The target was a rhodanese domain-containing protein from Percomorphaceae, possibly a single domain of it.

Target sequence: MAGADSGTVSYEELKQLLANNPNLFLVDVRNKDEWDNGHIPRAIHIQLDTVEAAFSMNPEDFRAKYGVGKPPLDSPNMVFYCRTGKRSAQGLCKVKHMGYVNVRNYPGSYTEWSEREGRGSS

Starting nanobody (VHH), numbered sequentially: QVQLVESGGGLVQPGRSLRLSCAASGYSGSFGYMAWYRQAPGKQRELVASIDKYGTAYYADSVKGRFTISRDNGKNTVYLQMNSLKPEDTAVYYCNVGYSEYWGQGTQVTVSS

Structure prediction before any mutation:
Amino acid sequence: MAGADSGTVSYEELKQLLANNPNLFLVDVRNKDEWDNGHIPRAIHIQLDTVEAAFSMNPEDFRAKYGVGKPPLDSPNMVFYCRTGKRSAQGLCKVKHMGYVNVRNYPGSYTEWSEREGRGSS
Amino acid sequence: QVQLVESGGGLVQPGRSLRLSCAASGYSGSFGYMAWYRQAPGKQRELVASIDKYGTAYYADSVKGRFTISRDNGKNTVYLQMNSLKPEDTAVYYCNVGYSEYWGQGTQVTVSS
């Protein structure tokens, strides 16, 4: 069981990371159709079944595909989300096994985000 | 090798507009993420606006409705249109691409009443 900062991020903390942390690395592990219908700002799309392949890429290939630098293994600012937190917990487990020891889940995920940010708008 | 050059800052009166530009050189690809941050004296650097390679923009609450971010992928250039400027917008504005990978040297924006 992880410690007090044990791998989750609240909506309020994610808002603060978006506002104040240029090192935030935010991964949406949902399917492409979900991504196309709306996603969290700054997120990059790495569908769950491709997560291991993505984080196995050398840094140059990662940058070419995603347009951002591959995070270092000790990055304290990697956050995964999906629709409701379940798929992102699976993706998080995969990258932790690869050595990304500080990765966190946003369990409220896109369901909470969309509700808080744009309730009723579409 | 990659260099970011901001331009368009200056001294303006409240209520006026400025347009910032940031051109990236030394990079042949397209950035997946481009953003503007600002830092006022004695304060933390904060995100002002960002735009991803799909055109999705995000704005800090303090600038929403007044600032517009856009990008020209063919020129690796990001813009910030700043309307209805207020004294609290006074800061050095920094261009940022590739999340924390590359930063410009900053351009000063001063809004003086």

All structures and binding outcomes here were computational predictions, and none was measured experimentally.

Given Y27W/Y33W/Y54E/S100T, the model expected better binding than for the starting nanobody, which it could not place reliably. In CDR1, W27 lay against target R63, G67 and V68, while W33 rested on target R42 and hydrogen-bonded to its backbone. E54 in CDR2 grazed target W35, and T100 in CDR3 made no lasting contact. The broad indole rings may have anchored the binder, although no mutation was isolated. This mutant became the current lead.

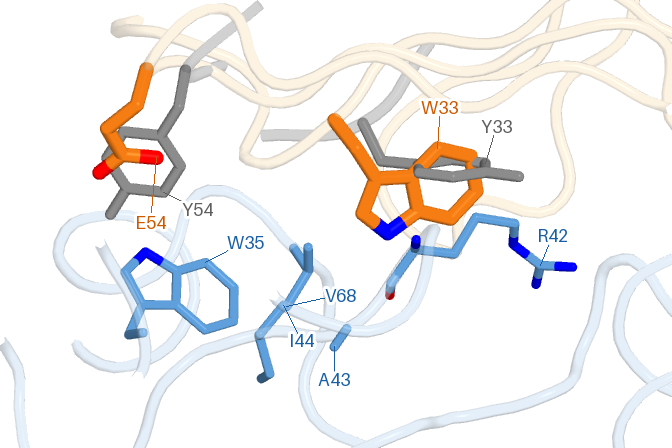
Y33W and Y54E near target W35, R42 and I44, with old side chains in gray, new ones in orange and target residues in blue. The close-ups each come from a single predicted structure, whose polar contacts are dashed; a bond that most other predictions lack is treated as absent in the text.

Introducing G26E gave tighter predicted binding. Neither glycine nor glutamate at this CDR1 position touched the target consistently, and binder T56 lost its contact with target H39, so the contacts did not explain the gain. The mutation was carried forward.

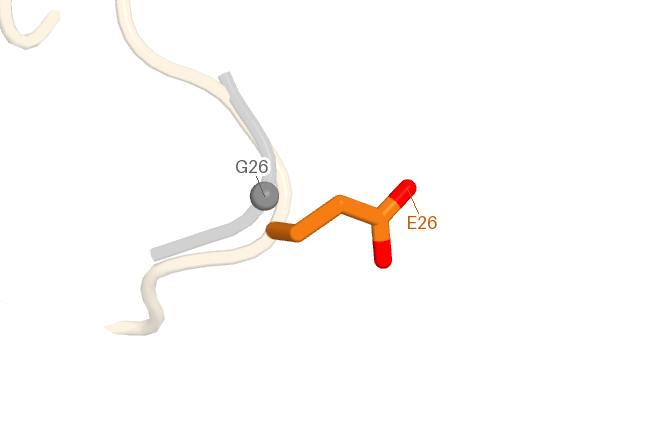
G26E, with no target residue close enough to be drawn.

In this binder, S30L/G32S/S50D/N96H greatly reduced predicted binding. Binder G32 had formed a backbone-to-backbone hydrogen bond with target G67, whereas S32 only brushed target I44 and Y66 through V68. L30 and H96 remained marginal contacts, and D50 and W33 gained hydrogen bonds to the target R42 backbone. Losing the G67 bond may have outweighed these additions, but any of the four mutations could have contributed. None was kept.

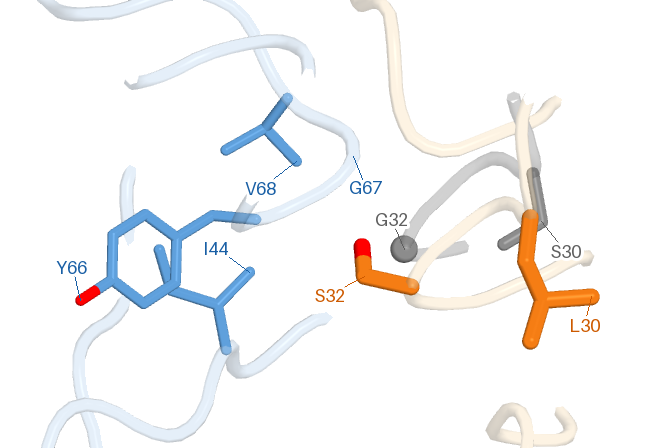
G32S and S30L beside target I44, Y66, G67 and V68.

W33E was expected to weaken binding severely. The tryptophan had lain against target R42, and without it the binder had no reliable placement. Although glutamate can pair with arginine, this site appeared to need a broad ring more than an opposite charge. W33 was retained.

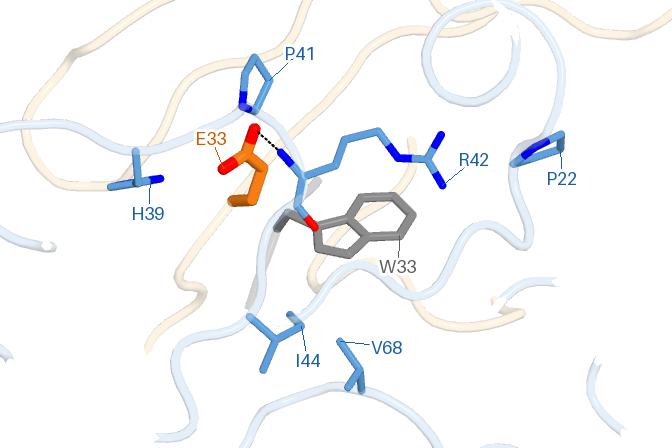
W33E with target P41, R42, I44 and V68.

With W27Y/E54Y, the binder was predicted to bind the target less readily. Y27 still met target R63 but lacked the tryptophan's contacts with G67 and V68. Binder Y54 pressed more fully against target W35, and T56 regained target H39. The smaller ring at 27 or the loss of the acid at 54 could have been responsible, and both reversions were discarded.

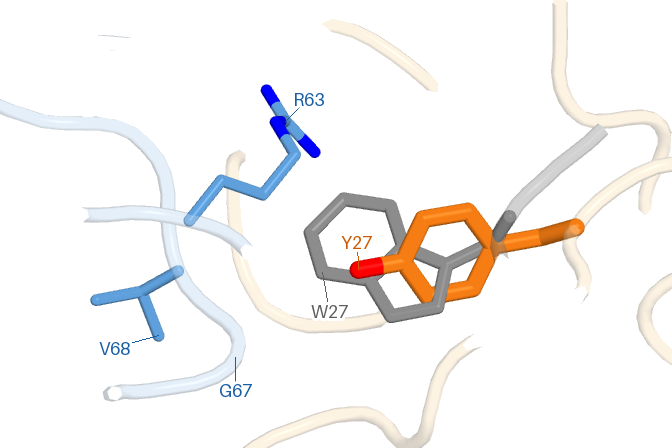
W27Y beside target R63, G67 and V68.

When F31Y/W33F/S50G/D52G was modelled, binding was badly compromised, and no dependable pose emerged. The mutations removed the indole lying on target R42 and the hydrogen bond from binder D52 to target H39, and altered two residues that had made only light contact. Their effects could not be separated, and the current lead stood.

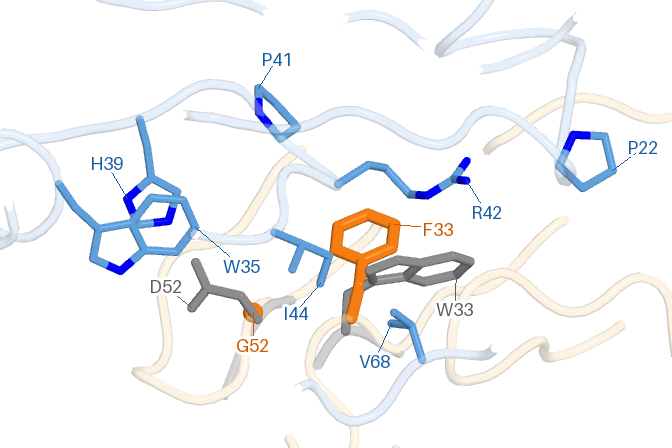
W33F and D52G, superposed on the earlier design's pose, near target H39 and R42.

Given S30R/S50Y, the model expected much diminished binding and could not settle on a pose. Binder S30 had only skimmed target G67, and S50 had skimmed P41 and R42. Either larger side chain may have crowded the interface, and the arginine may also have been repelled by nearby target R63. Both serines were retained.

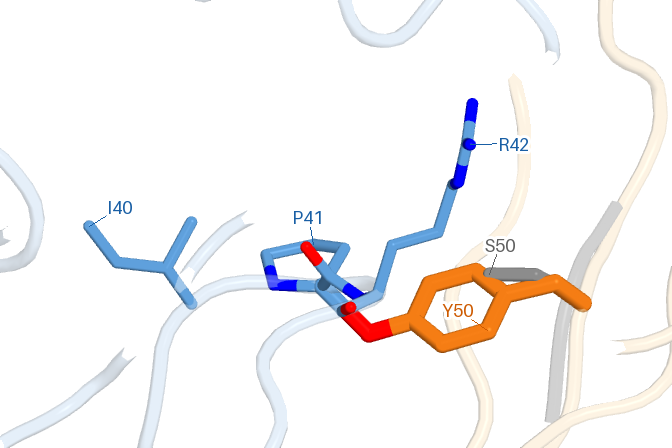
S50Y beside target I40, P41 and R42.

Introducing G32Q tightened predicted binding. Glutamine preserved the backbone hydrogen bond to target G67 and added a side chain that lay against target I44, probably filling space that glycine had left empty. Elsewhere, binder W33 gained a hydrogen bond to the target R42 backbone, E54 gained one to target W35, and framework Q44 met target N20. This mutant became the current lead.

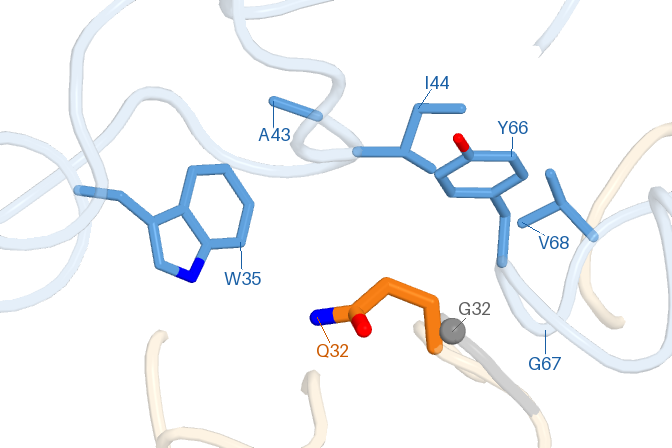
G32Q among target W35, I44, G67 and V68.

In this binder, W33Y reduced predicted binding. Tyrosine contacted target R42 and V68 and hydrogen-bonded to R42, but the tryptophan's bond to that residue's backbone was gone, as was one from binder Y99 to target S75. The phenol seemed an imperfect substitute for the larger indole and was not kept.

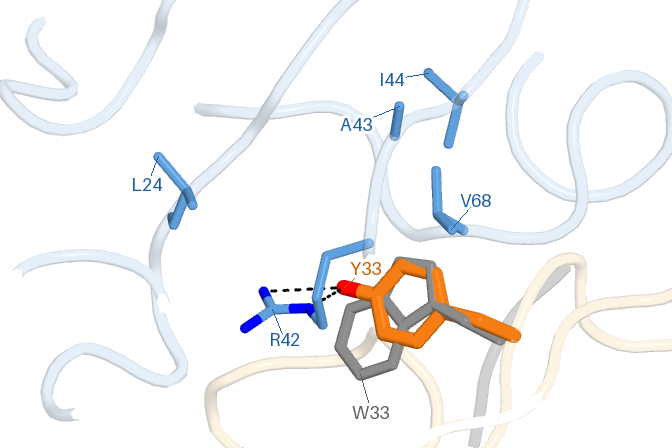
W33Y near target L24, R42 and V68.

W33F was also expected to weaken binding. Phenylalanine still rested on target R42 but had no side-chain donor for a hydrogen bond. The links from binder Q44 to target N20 and from Y99 to target S75 also disappeared. An aromatic ring alone appeared insufficient, and W33 stayed.

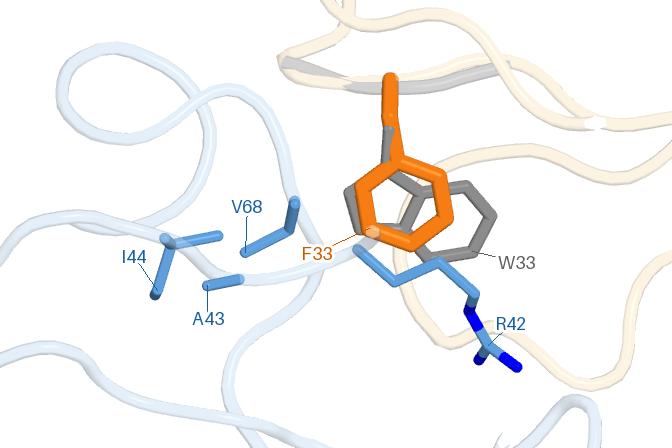
W33F near target R42, I44 and V68.

Carrying W27Y/W33Y, the binder was predicted to engage the target less readily. Either ring at position 27 now contacted just target R63, while Y33 again replaced the bond to the target R42 backbone with a different bond to that residue. Binder Q44, T56 and Y99 lost interactions with target N20, H39 and S75, respectively. Because W33Y was unfavorable alone, this discarded mutant said little about position 27.

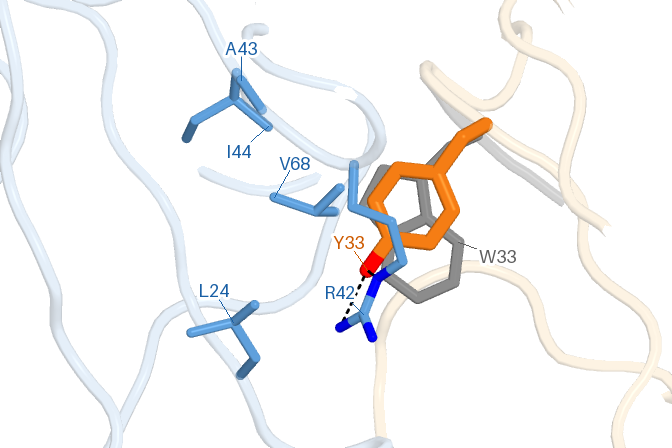
W33Y, from the double mutant, near target L24, R42 and V68.

With S30V/G98E in place, modelled binding was severely compromised, and the pose became uncertain. Binder S30 had contributed little contact, but G98 in CDR3 had formed a backbone-to-backbone hydrogen bond with target G69. So close an approach may have left no room for glutamate, although S30V could also have been responsible. Neither was kept.

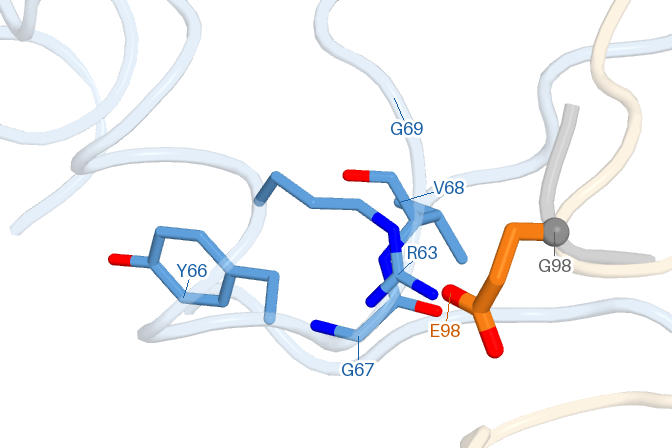
G98E, superposed on the earlier design's pose, beside target R63 and Y66 through G69.

Given Y99T, the model expected diminished binding. This CDR3 tyrosine had nestled against target N23, F25, P71 and P72 and hydrogen-bonded to S75, whereas threonine only grazed target G69. Binder Q44 and T56 also lost their links to target N20 and H39. Threonine probably offered too little nonpolar surface and was not adopted.

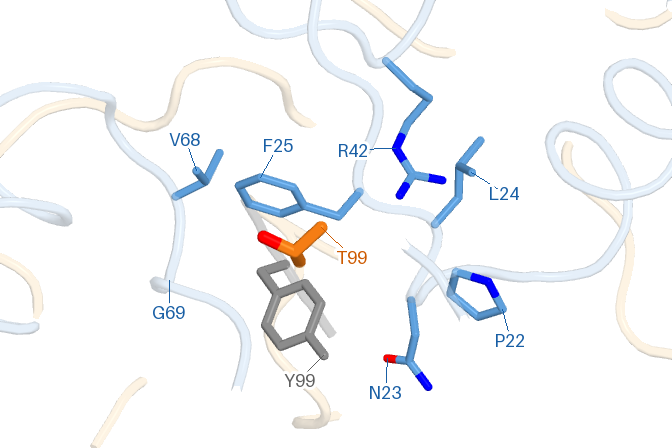
Y99T near target N23, F25 and G69.

Introducing Y58F left predicted binding about the same. Both rings at this CDR2 position lay against target P41, which suggested that the hydroxyl mattered little here. Binder Q44 lost contact with target N20 at no evident cost. The current lead was unchanged.

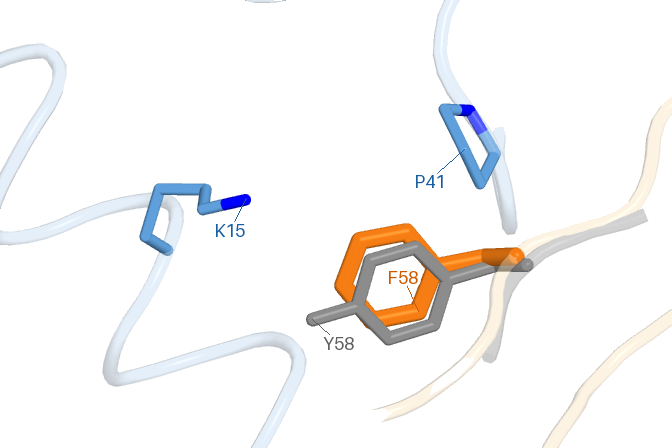
Y58F beside target K15 and P41.

In this binder, S30K/Y99R sharply reduced predicted binding. Like serine, K30 only brushed target G67, while R99 retained just target P71 from the tyrosine's partners. Binder E54 lost its packing against target W35 and H39, and Q44 lost target N20. Added positive charge may have been unfavorable on a face bearing target R42 and R63, although neither mutation was tested alone. Both were discarded.

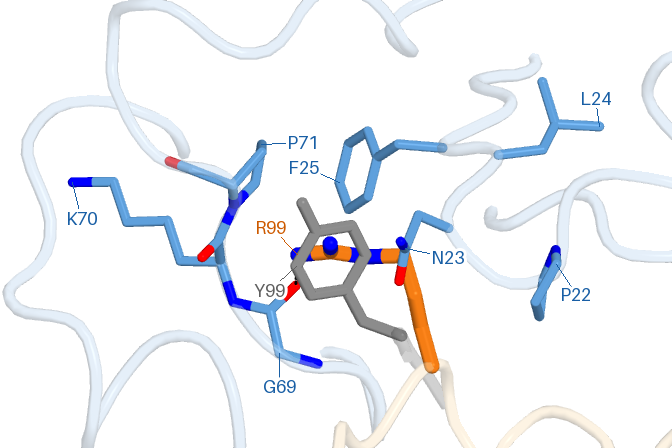
Y99R near target N23, F25 and P71.

Q32E was expected to weaken binding greatly. Glutamine had lain against target I44 while its backbone bonded to G67. With glutamate the binder adopted a different pose, in which E32 contacted target N23 and P72 and formed hydrogen bonds with N23, S75 and N77. The original site probably tolerated a neutral amide better than a partly buried charge, and Q32 was retained.

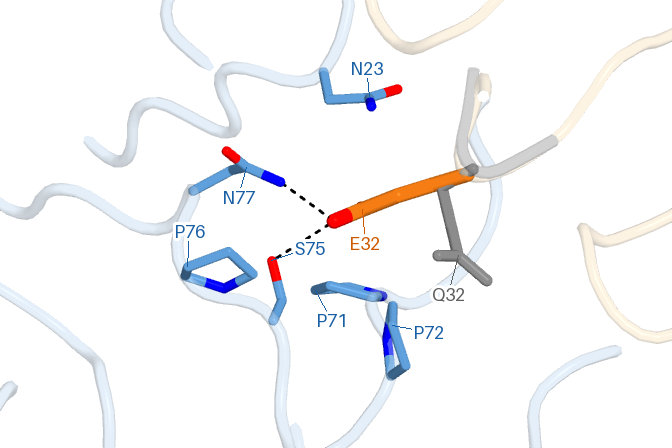
Q32E, with the previous binder superposed on the mutant's pose, near target N23, P72, S75 and N77.

Carrying T56F/Y99L, the binder was predicted to bind the target more readily. In CDR2, F56 exchanged the threonine's hydrogen bond to target H39 for packing against G38 and H39. L99 gave up the tyrosine's contacts and lay against target R63 instead. Both may have supplied useful nonpolar surface, with leucine suited to the aliphatic stem of arginine, but their contributions were not separated. Both were carried forward.

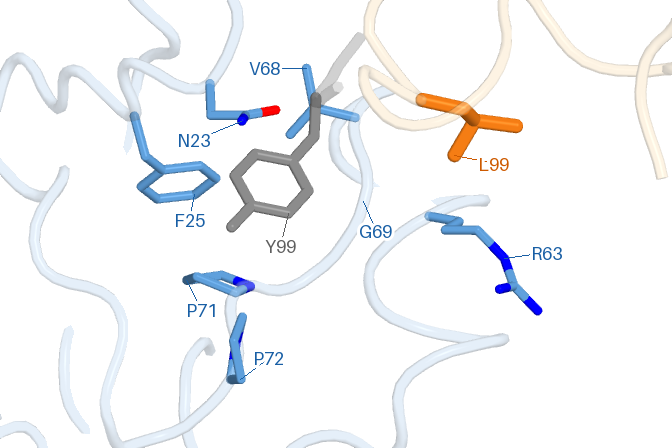
Y99L among target N23, F25, R63 and P71.

This last mutant was the best overall, with a confidently modelled interface and far better predicted binding than the starting nanobody. It carried G26E/Y27W/G32Q/Y33W/Y54E/T56F/Y99L/S100T.

Final sequence: QVQLVESGGGLVQPGRSLRLSCAASEWSGSFQWMAWYRQAPGKQRELVASIDKEGFAYYADSVKGRFTISRDNGKNTVYLQMNSLKPEDTAVYYCNVGLTEYWGQGTQVTVSS

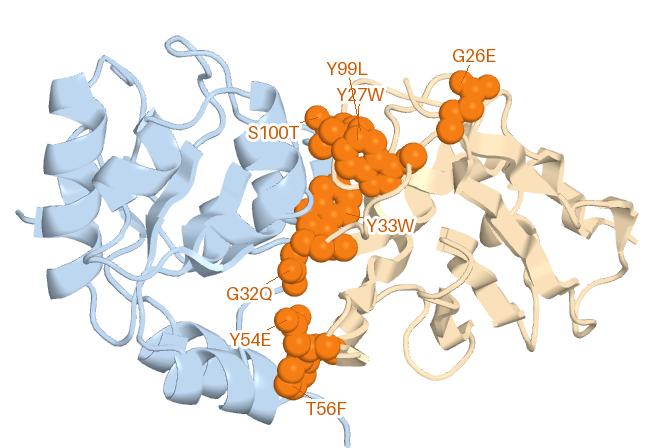
The final complex, with the target in pale blue, the binder in pale orange and side chains differing from the start as orange spheres.

Overall, the predictions favored tryptophan at binder position 33 against target R42, where tyrosine, phenylalanine and especially glutamate fared worse. They also favored neutral glutamine at 32 against target I44, and an acidic residue at 26 for reasons that remained unclear. Backbone hydrogen bonds from binder Q32 and G98 held target G67 and G69, flanked by binder W27 and L99 against target R63. Position 99 appeared to suit a sizeable hydrophobic side chain.

In the favored CDR2, the acids D52 and E54 hydrogen-bonded to target H39 and W35, respectively, and F56 covered target G38 and H39. Either ring tested at 58 served against target P41, although Y58 also bonded to target K15 in the final model. Binder Y37, Q44, L47, T100 and W103 completed the interface around target L18 through N23, with Y37 also bonding to target R42.

The predictions argued against a smaller residue at binder position 33, a negative charge at 32 and threonine at 99. Replacing binder S30, S50, D52 or G98, or placing arginine at 99, also accompanied large predicted losses, but only in combination with other mutations, so those cautions were less certain.